# Replacements in a nanobody against an NRDE family protein

The target is an NRDE family protein from Pseudomonadota: MCIAAIAWQLFADKPLVLLSNRDELFARPTAALQHWRSGTVAGQDLRSGGTWLGVRQVTQSSGQTDTRWAIVLNFRDAAQTTPPNPTSRGQLVTEFLHSTLSPLAFARGLALADYDGFNLVLGTRKQAVMLNNRGYGIEVLPAGLYVLSNGQPNAPWFKCERLRGRVRQEVLPLIAEQQNWQDAAWAVLHDDVCAPCDDLPKTGVKPVIEAALSSIFIPKARATAVLGDAYGTRVSNILTLSSMGFEFAERHTTEGSIRRITG

The starting binder is a nanobody: EVQLVESGGGLVQPGGSLRLSCAASGFTFSAYGMSWVRQAPGKGLEWIGRIRYNGNTNYNPSLKSLVTISRDNSKNTLYLQMNSLRAEDTATYYCATESDFLSDSDDYDYWGQGTTVTVSS

Backbone model:
Amino acid sequence: MCIAAIAWQLFADKPLVLLSNRDELFARPTAALQHWRSGTVAGQDLRSGGTWLGVRQVTQSSGQTDTRWAIVLNFRDAAQTTPPNPTSRGQLVTEFLHSTLSPLAFARGLALADYDGFNLVLGTRKQAVMLNNRGYGIEVLPAGLYVLSNGQPNAPWFKCERLRGRVRQEVLPLIAEQQNWQDAAWAVLHDDVCAPCDDLPKTGVKPVIEAALSSIFIPKARATAVLGDAYGTRVSNILTLSSMGFEFAERHTTEGSIRRITG
Amino acid sequence: EVQLVESGGGLVQPGGSLRLSCAASGFTFSAYGMSWVRQAPGKGLEWIGRIRYNGNTNYNPSLKSLVTISRDNSKNTLYLQMNSLRAEDTATYYCATESDFLSDSDDYDYWGQGTTVTVSS
Repeated sequence: MCIAAIAWQLFADKPLVLLSNRDELFARPTAALQHWRSGTVAGQDLRSGGTWLGVRQVTQSSGQTDTRWAIVLNFRDAAQTTPPNPTSRGQLVTEFLHSTLSPLAFARGLALADYDGFNLVLGTRKQAVMLNNRGYGIEVLPAGLYVLSNGQPNAPWFKCERLRGRVRQEVLPLIAEQQNWQDAAWAVLHDDVCAPCDDLPKTGVKPVIEAALSSIFIPKARATAVLGDAYGTRVSNILTLSSMGFEFAERHTTEGSIRRITG
Repeated sequence: EVQLVESGGGLVQPGGSLRLSCAASGFTFSAYGMSWVRQAPGKGLEWIGRIRYNGNTNYNPSLKSLVTISRDNSKNTLYLQMNSLRAEDTATYYCATESDFLSDSDDYDYWGQGTTVTVSS
């Protein structure tokens, strides 16, 4: 499970502010946020070799920077149809980061039927595109606040509406006033309030699991109790772009430490 | 500790039938989707099908008429029924945990050790 809030082109000095949580089994091997040899900056899913959220910046000889970013979320529904040998969704991010195509052109070129269900947001400093392979299509994002998880990008899931409201009320004003906003952003990403039982999505898992996964932050003890295996929010991220660079922050749930890379 | 142990493999004649079992432990079996996957000698992995927590199934279209996946949550056991077996069905058969809420379906969190089925005269 994942959830993301994307403040796109709401601030002239920060064309992107992205907040996200990645939920996963604790046994699944993951490398911390780092510079990859390829030039990607991301955490790494060591089983797939890909990532869920990444940035790549190339400074040209002119001094201009070309900055690309992408996030992928699994799409979950009860009617999910899987191809026999699906292409890994973990490579979608890295393939875009290393492409020269615009976000829109890259999105149009994807062989959507080769993948399990996903939500994908692709961006540069100037264009952001949101798409899925489950009927949403491709949208070039106007300036705005976007929140998505593992359903349709416009689905009013409790945690999505809660994240949208808290980001709008508690984070965006601090950014606009050039105040310390990151503590508020980390606090919002740590929100563990569950949905009411009558406001649960139906994604093909038991209702007790839907309830346990219905918060912005998924505590290990709560999710493990219904799954029988250690699961929860493992990583929280804040990615920002400025006119000239980026800041990528990562907080691991178990350590509480924050790792930062700037470019 | 999550464990998946397949059984029921062996030698079977062409046209025969076989039922494989997968005994699960170390997790809440009734909460998980499960898959069957096979690997013929010298070949890659081939997905057979999946079963969700509620018993709903999806199959590889090329195998759909030949296989049935079922589960018994009271026994923590996954089953694969195979009918009208042919020499090309000779493979090692694996069960795997699927998580519709975690990652790609081509990337299973836990695997069994496999059971070998040989279809030969």

At the starting site, the binder's CDR3 loop reaches target Met1 and runs past target Arg28, Arg47 and Arg89. CDR1 meets target Leu227, CDR2 lies against target Gly204 and Val205, and the framework touches target Pro84. Numbering is sequential along each chain and follows no antibody scheme.

All structures and outcomes here are computed predictions, with nothing measured in a laboratory. Each mutant is made from, and compared with, the best design so far, called the reference.

## Serine 30 to aspartate and leucine 102 to glycine

What happens when CDR1 gains a charge and CDR3 loses a side chain?

Predicted affinity increases, and this mutant becomes the reference. Binder Ser30 only grazes target Lys206, whereas Asp30 forms a salt bridge with it. Binder Gly102 gives up leucine's packing against target Tyr231, but may let the loop settle more easily. Either replacement could account for the gain.

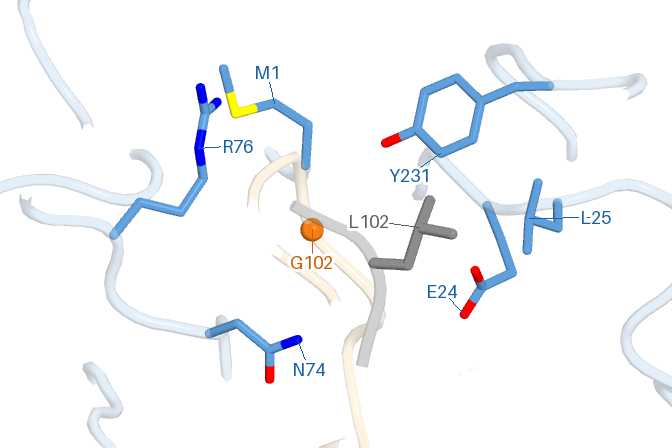
Leucine 102 to glycine near target Glu24, Asn74 and Tyr231, with the old side chain in gray, the new residue in orange and the target in blue. These views use one predicted model apiece and draw its polar contacts as dashes; only those that persist from model to model count as bonds in the text.

## Tyrosine 53 to phenylalanine and phenylalanine 101 to tyrosine

Does it matter which of these binder rings carries a hydroxyl?

The mutant is a better predicted binder, and both replacements are kept. Binder Phe53 stays against target Gly204 and Val205 but leaves Lys206. Binder Tyr101 keeps its backbone hydrogen bonds to target Met1 and Tyr231 and extends its packing to target Val205 and Ile209. A fuller fit in this hydrophobic patch may help, as may a new backbone bond between binder Ser103 and target Asn74.

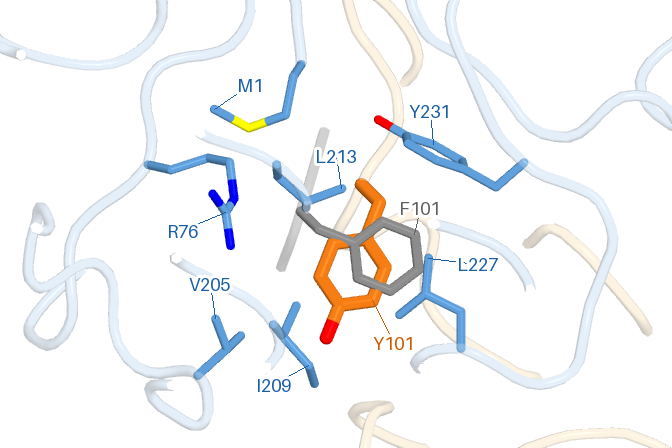
Phenylalanine 101 to tyrosine among target Met1, Val205, Ile209, Leu213 and Tyr231.

## Aspartate 30 to serine and asparagine 58 to tyrosine

How does restoring the serine fare alongside a new ring in CDR2?

The mutant is far less likely to bind, by the model, so the reference stands. Binder Ser30 loses the salt bridge to target Lys206, while position 58 merely trades a glancing contact with target Thr81 for one with Gln80. Binder Asp104 also loses its bridge to target Arg22. The missing charge pairs are a plausible cause, though the tyrosine may share the blame.

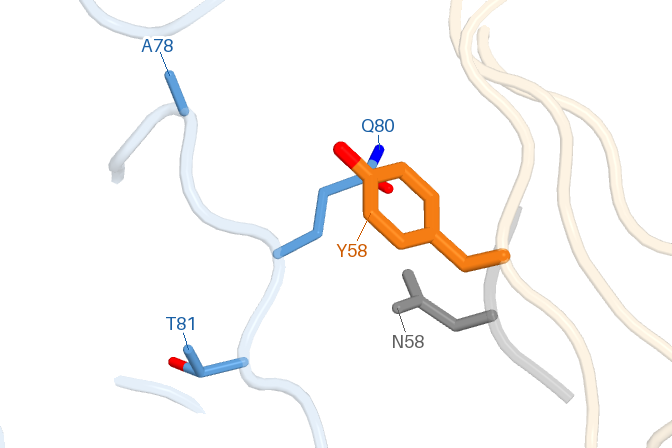
Asparagine 58 to tyrosine beside target Ala78, Gln80 and Thr81.

## Glycine 102 to methionine

What does a long, flexible side chain do here?

It is computed to be unfavorable, and glycine stays. Binder Met102 retains the backbone bond to target Asn74 and adds packing against target Tyr231, but binder Thr28 loses hydrogen bonds to the target backbone from Val226 to Gly228. Bulk here seems to disturb how the rest of the binder sits.

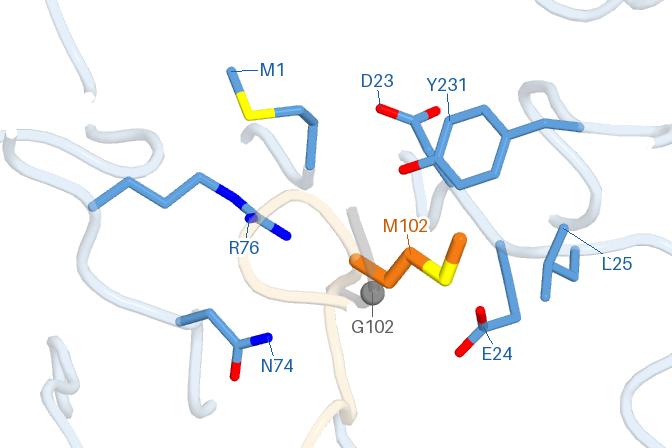
Glycine 102 to methionine near target Leu25, Asn74 and Tyr231.

## Serine 103 to arginine and aspartate 107 to threonine

How does the target receive a less acidic CDR3?

Predicted affinity decreases, and neither replacement is kept. Binder Ser103 rests against target Arg22 and pairs its backbone with target Asn74; Arg103 instead makes a backbone bond to target Asp116. Binder Thr107 cannot preserve the aspartate's salt bridge to target Arg28. A more positive loop probably suits this arginine-rich surface less well.

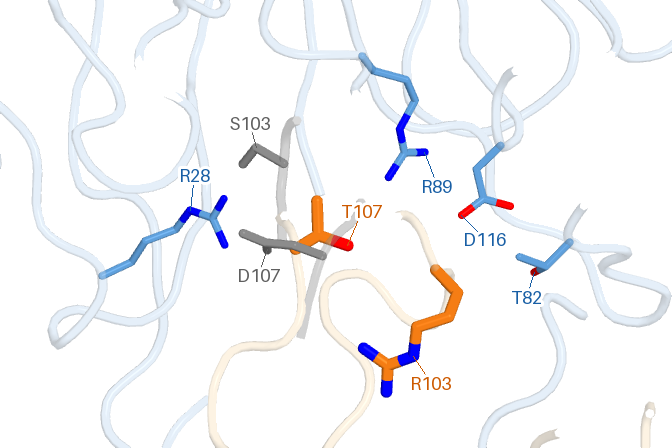
Serine 103 to arginine and aspartate 107 to threonine near target Arg28, Arg89 and Asp116, with the old binder overlaid on the new pose.

## Arginine 52 to glycine

What follows from removing this CDR2 side chain?

Predicted affinity is essentially unchanged, and the reference keeps its arginine. Binder Arg52 donates a hydrogen bond to the backbone of target Gln80, while glycine makes no lasting contact. That bond apparently contributes little, perhaps because water can replace it.

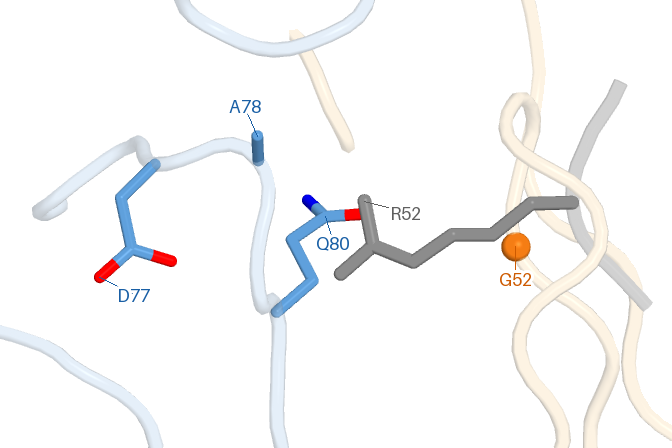
Arginine 52 to glycine beside target Asp77, Ala78 and Gln80.

## Aspartate 104 to glutamate and serine 105 to threonine

What if these neighbors keep their chemistry but each grows by a carbon?

The result is a poorer predicted binder and is set aside. Binder Asp104 pairs with target Arg22 and lies against target Trp52, whereas Glu104 bonds to target Ser88 and the backbone of Arg89 and Gly90. Binder Thr105 exchanges backbone bonds to target Asn74 and Arg89 for contact with target Asp116. The shorter pair appears to fit better, despite the new hydrogen bonds.

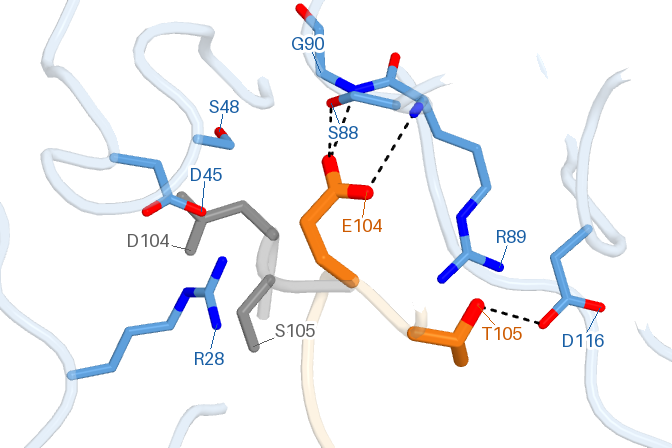
Aspartate 104 to glutamate and serine 105 to threonine near target Ser88, Arg89 and Asp116, with the old binder overlaid on the new pose.

## Glycine 102 to leucine and aspartate 106 to asparagine

How does leucine's return combine with turning an acid into an amide?

The combination is computed to be unfavorable and is dropped. Binder Leu102 packs against target Leu25 and Tyr231 but loses glycine's backbone bond to target Asn74. Binder Asn106 bonds to target Asn85, giving up the aspartate's hold on target Ser88 and Arg89, salt bridge included. Both losses could matter, and the first echoes the cost of bulk seen with methionine.

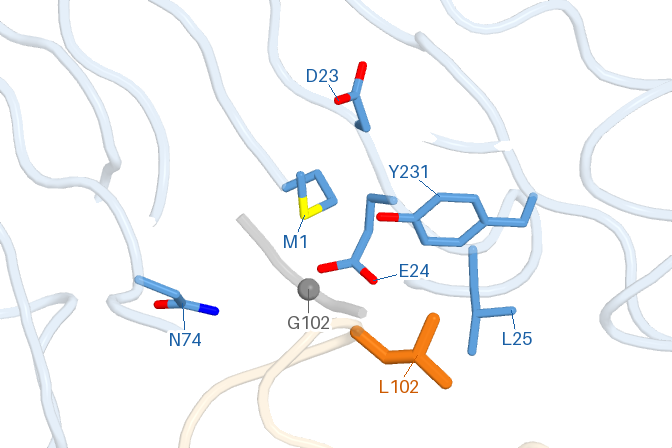
Glycine 102 to leucine near target Leu25, Asn74 and Tyr231.

## Tyrosine 32 to phenylalanine

What is the effect of taking the hydroxyl off this CDR1 ring?

By the model, the mutant is more likely to bind, and it becomes the reference. Both rings rest against target Leu227, so the contacts do not explain the gain. Possibly phenylalanine avoids the cost of placing a polar group in nonpolar surroundings.

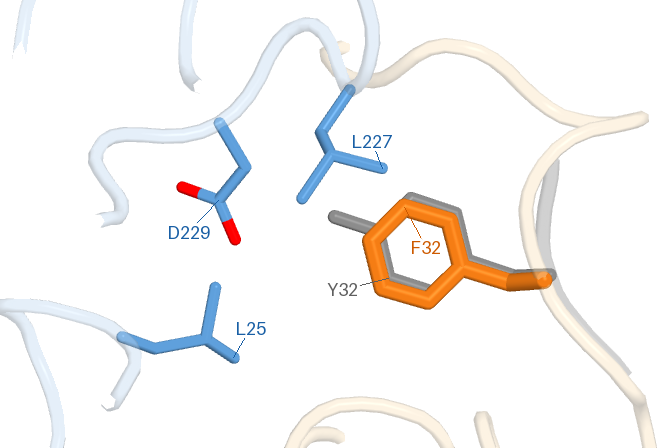
Tyrosine 32 to phenylalanine near target Leu25, Leu227 and Asp229.

## Serine 99 to leucine and aspartate 106 to asparagine

What comes of pairing the amide with a leucine earlier in CDR3?

Predicted affinity decreases sharply, leaving the reference in place. Binder Ser99 only brushes target Arg28, while Leu99 presses against target Leu25. Binder Asn106 loses the hydrogen bond to target Ser88. The pose shifts, and binder Asp100 and Tyr101 lose backbone bonds to target Arg76 and Tyr231, respectively. This mutant alone cannot apportion the damage.

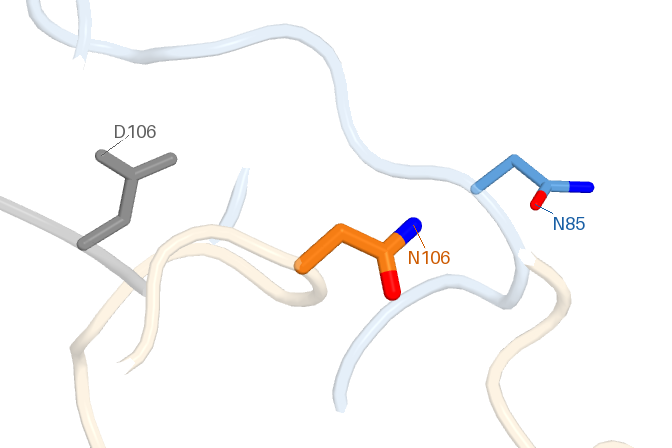
Aspartate 106 to asparagine beside target Asn85, with the old binder overlaid on the new pose.

## Aspartate 106 to asparagine

What does the amide do by itself?

It makes a poorer predicted binder, so aspartate stays. Binder Asn106 leaves target Ser88 for Pro84 and Pro86. The pose shifts, breaking the links from binder Ser103 to target Asn74 and from binder Asp104 to target Arg22. The negative charge likely helps position the loop near target Ser88 and Arg89.

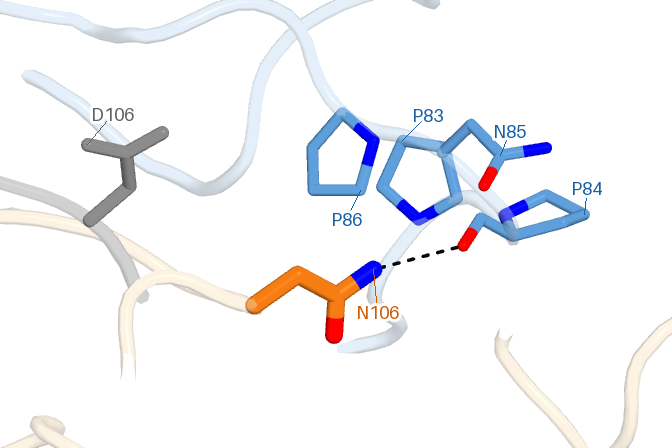
Aspartate 106 to asparagine near target Pro84, Asn85 and Pro86, with the old binder overlaid on the new pose.

## Glutamate 98 to asparagine and serine 99 to leucine

How do adjacent replacements at the start of CDR3 fare?

They are computed to be strongly unfavorable and are discarded. In the reference, binder Glu98 has no stable target contact and Ser99 scarcely reaches target Arg28. The mutant cannot be placed reliably on the target, so its contacts offer no explanation.

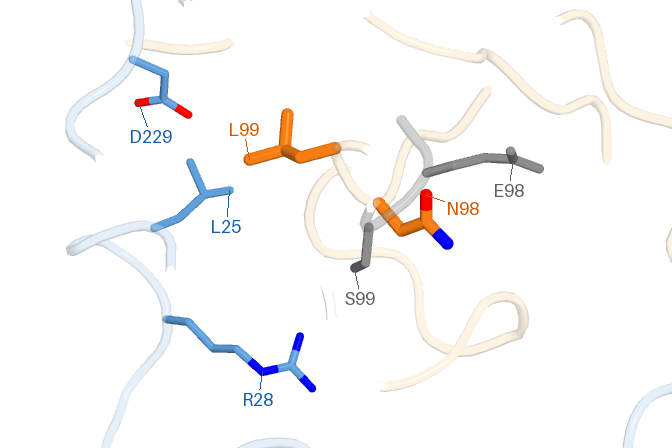
Glutamate 98 to asparagine and serine 99 to leucine near target Leu25, Arg28 and Asp229, with the mutant overlaid on the reference pose.

## Serine 99 to leucine

And what does this leucine do alone?

The mutant is a much poorer predicted binder, and serine is retained. Binder Leu99 gains packing against target Leu25 and Tyr231, but binder Phe32 comes off target Leu227, Ser103 loses a hydrogen bond to target Arg22, and Asp104 leaves target Trp52. Leucine may act as a wedge, which would fit the large predicted loss in every mutant carrying it.

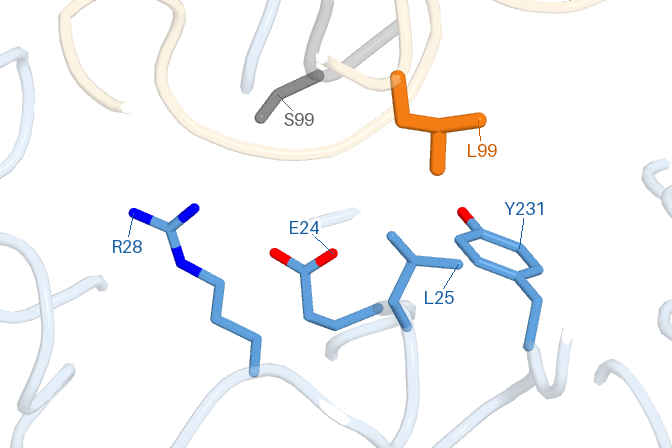
Serine 99 to leucine among target Glu24, Leu25, Arg28 and Tyr231.

## Glycine 33 to alanine and aspartate 100 to glutamate

What happens with an added methyl in CDR1 and a longer acid in CDR3?

The pair is computed to be favorable and is carried forward. Binder position 33 still makes no lasting target contact, and Glu100 keeps the backbone bond to target Arg76. Elsewhere, binder Ala31 gains packing against target Leu227, while hydrogen bonds to target Val226 and Gln80 disappear. The loops may settle differently, but the contacts give no clear cause.

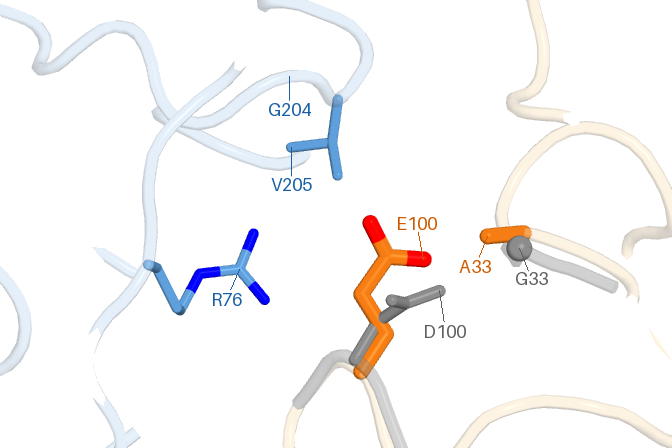
Glycine 33 to alanine and aspartate 100 to glutamate with target Arg76, Gly204 and Val205.

## The final design

This last mutant is the best overall and a far better predicted binder than the start. It carries Asp30, Phe32, Ala33, Phe53, Glu100, Tyr101 and Gly102.

Its sequence is: EVQLVESGGGLVQPGGSLRLSCAASGFTFDAFAMSWVRQAPGKGLEWIGRIRFNGNTNYNPSLKSLVTISRDNSKNTLYLQMNSLRAEDTATYYCATESEYGSDSDDYDYWGQGTTVTVSS

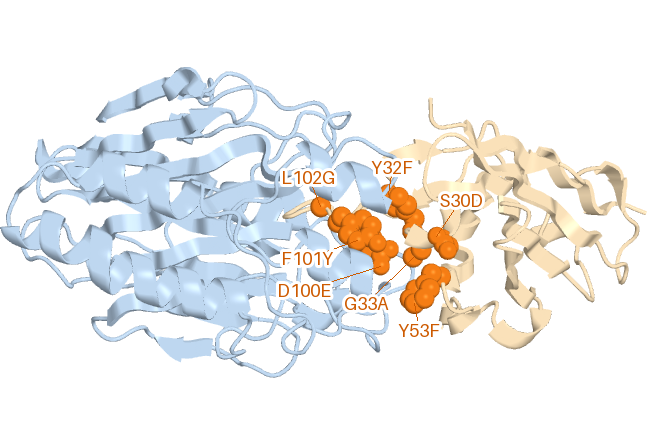
The whole final complex, with the target in pale blue, the binder in pale orange and the side chains that differ from the start as orange spheres.

## What does this target want from a binder?

The predictions favor a CDR3 whose backbone bonds to target Met1 and Asn74, with an aromatic residue at binder position 101 against target Val205, Ile209, Leu213, Leu227 and Tyr231. Around that ring they favor small binder residues: serine at 99, glycine at 102 and, on evidence from paired replacements, serine at 103 and 105. Binder aspartates at 104, 106 and 107 face target Arg22, Arg89 and Arg28, respectively, though only 106 is tested alone.

Outside CDR3, the favored binder has an acid at 30 beside target Lys206, phenylalanine at 32 joining Thr28 against target Leu227, and a ring at 53 over target Gly204 and Val205. Binder Arg52 appears dispensable.

The predictions argue most strongly against leucine at binder position 99, and also against bulk at 102, enlarging 104 and 105 together, and neutralizing 106. At this site, extra packing by one side chain can come at the expense of contacts across the rest of the interface.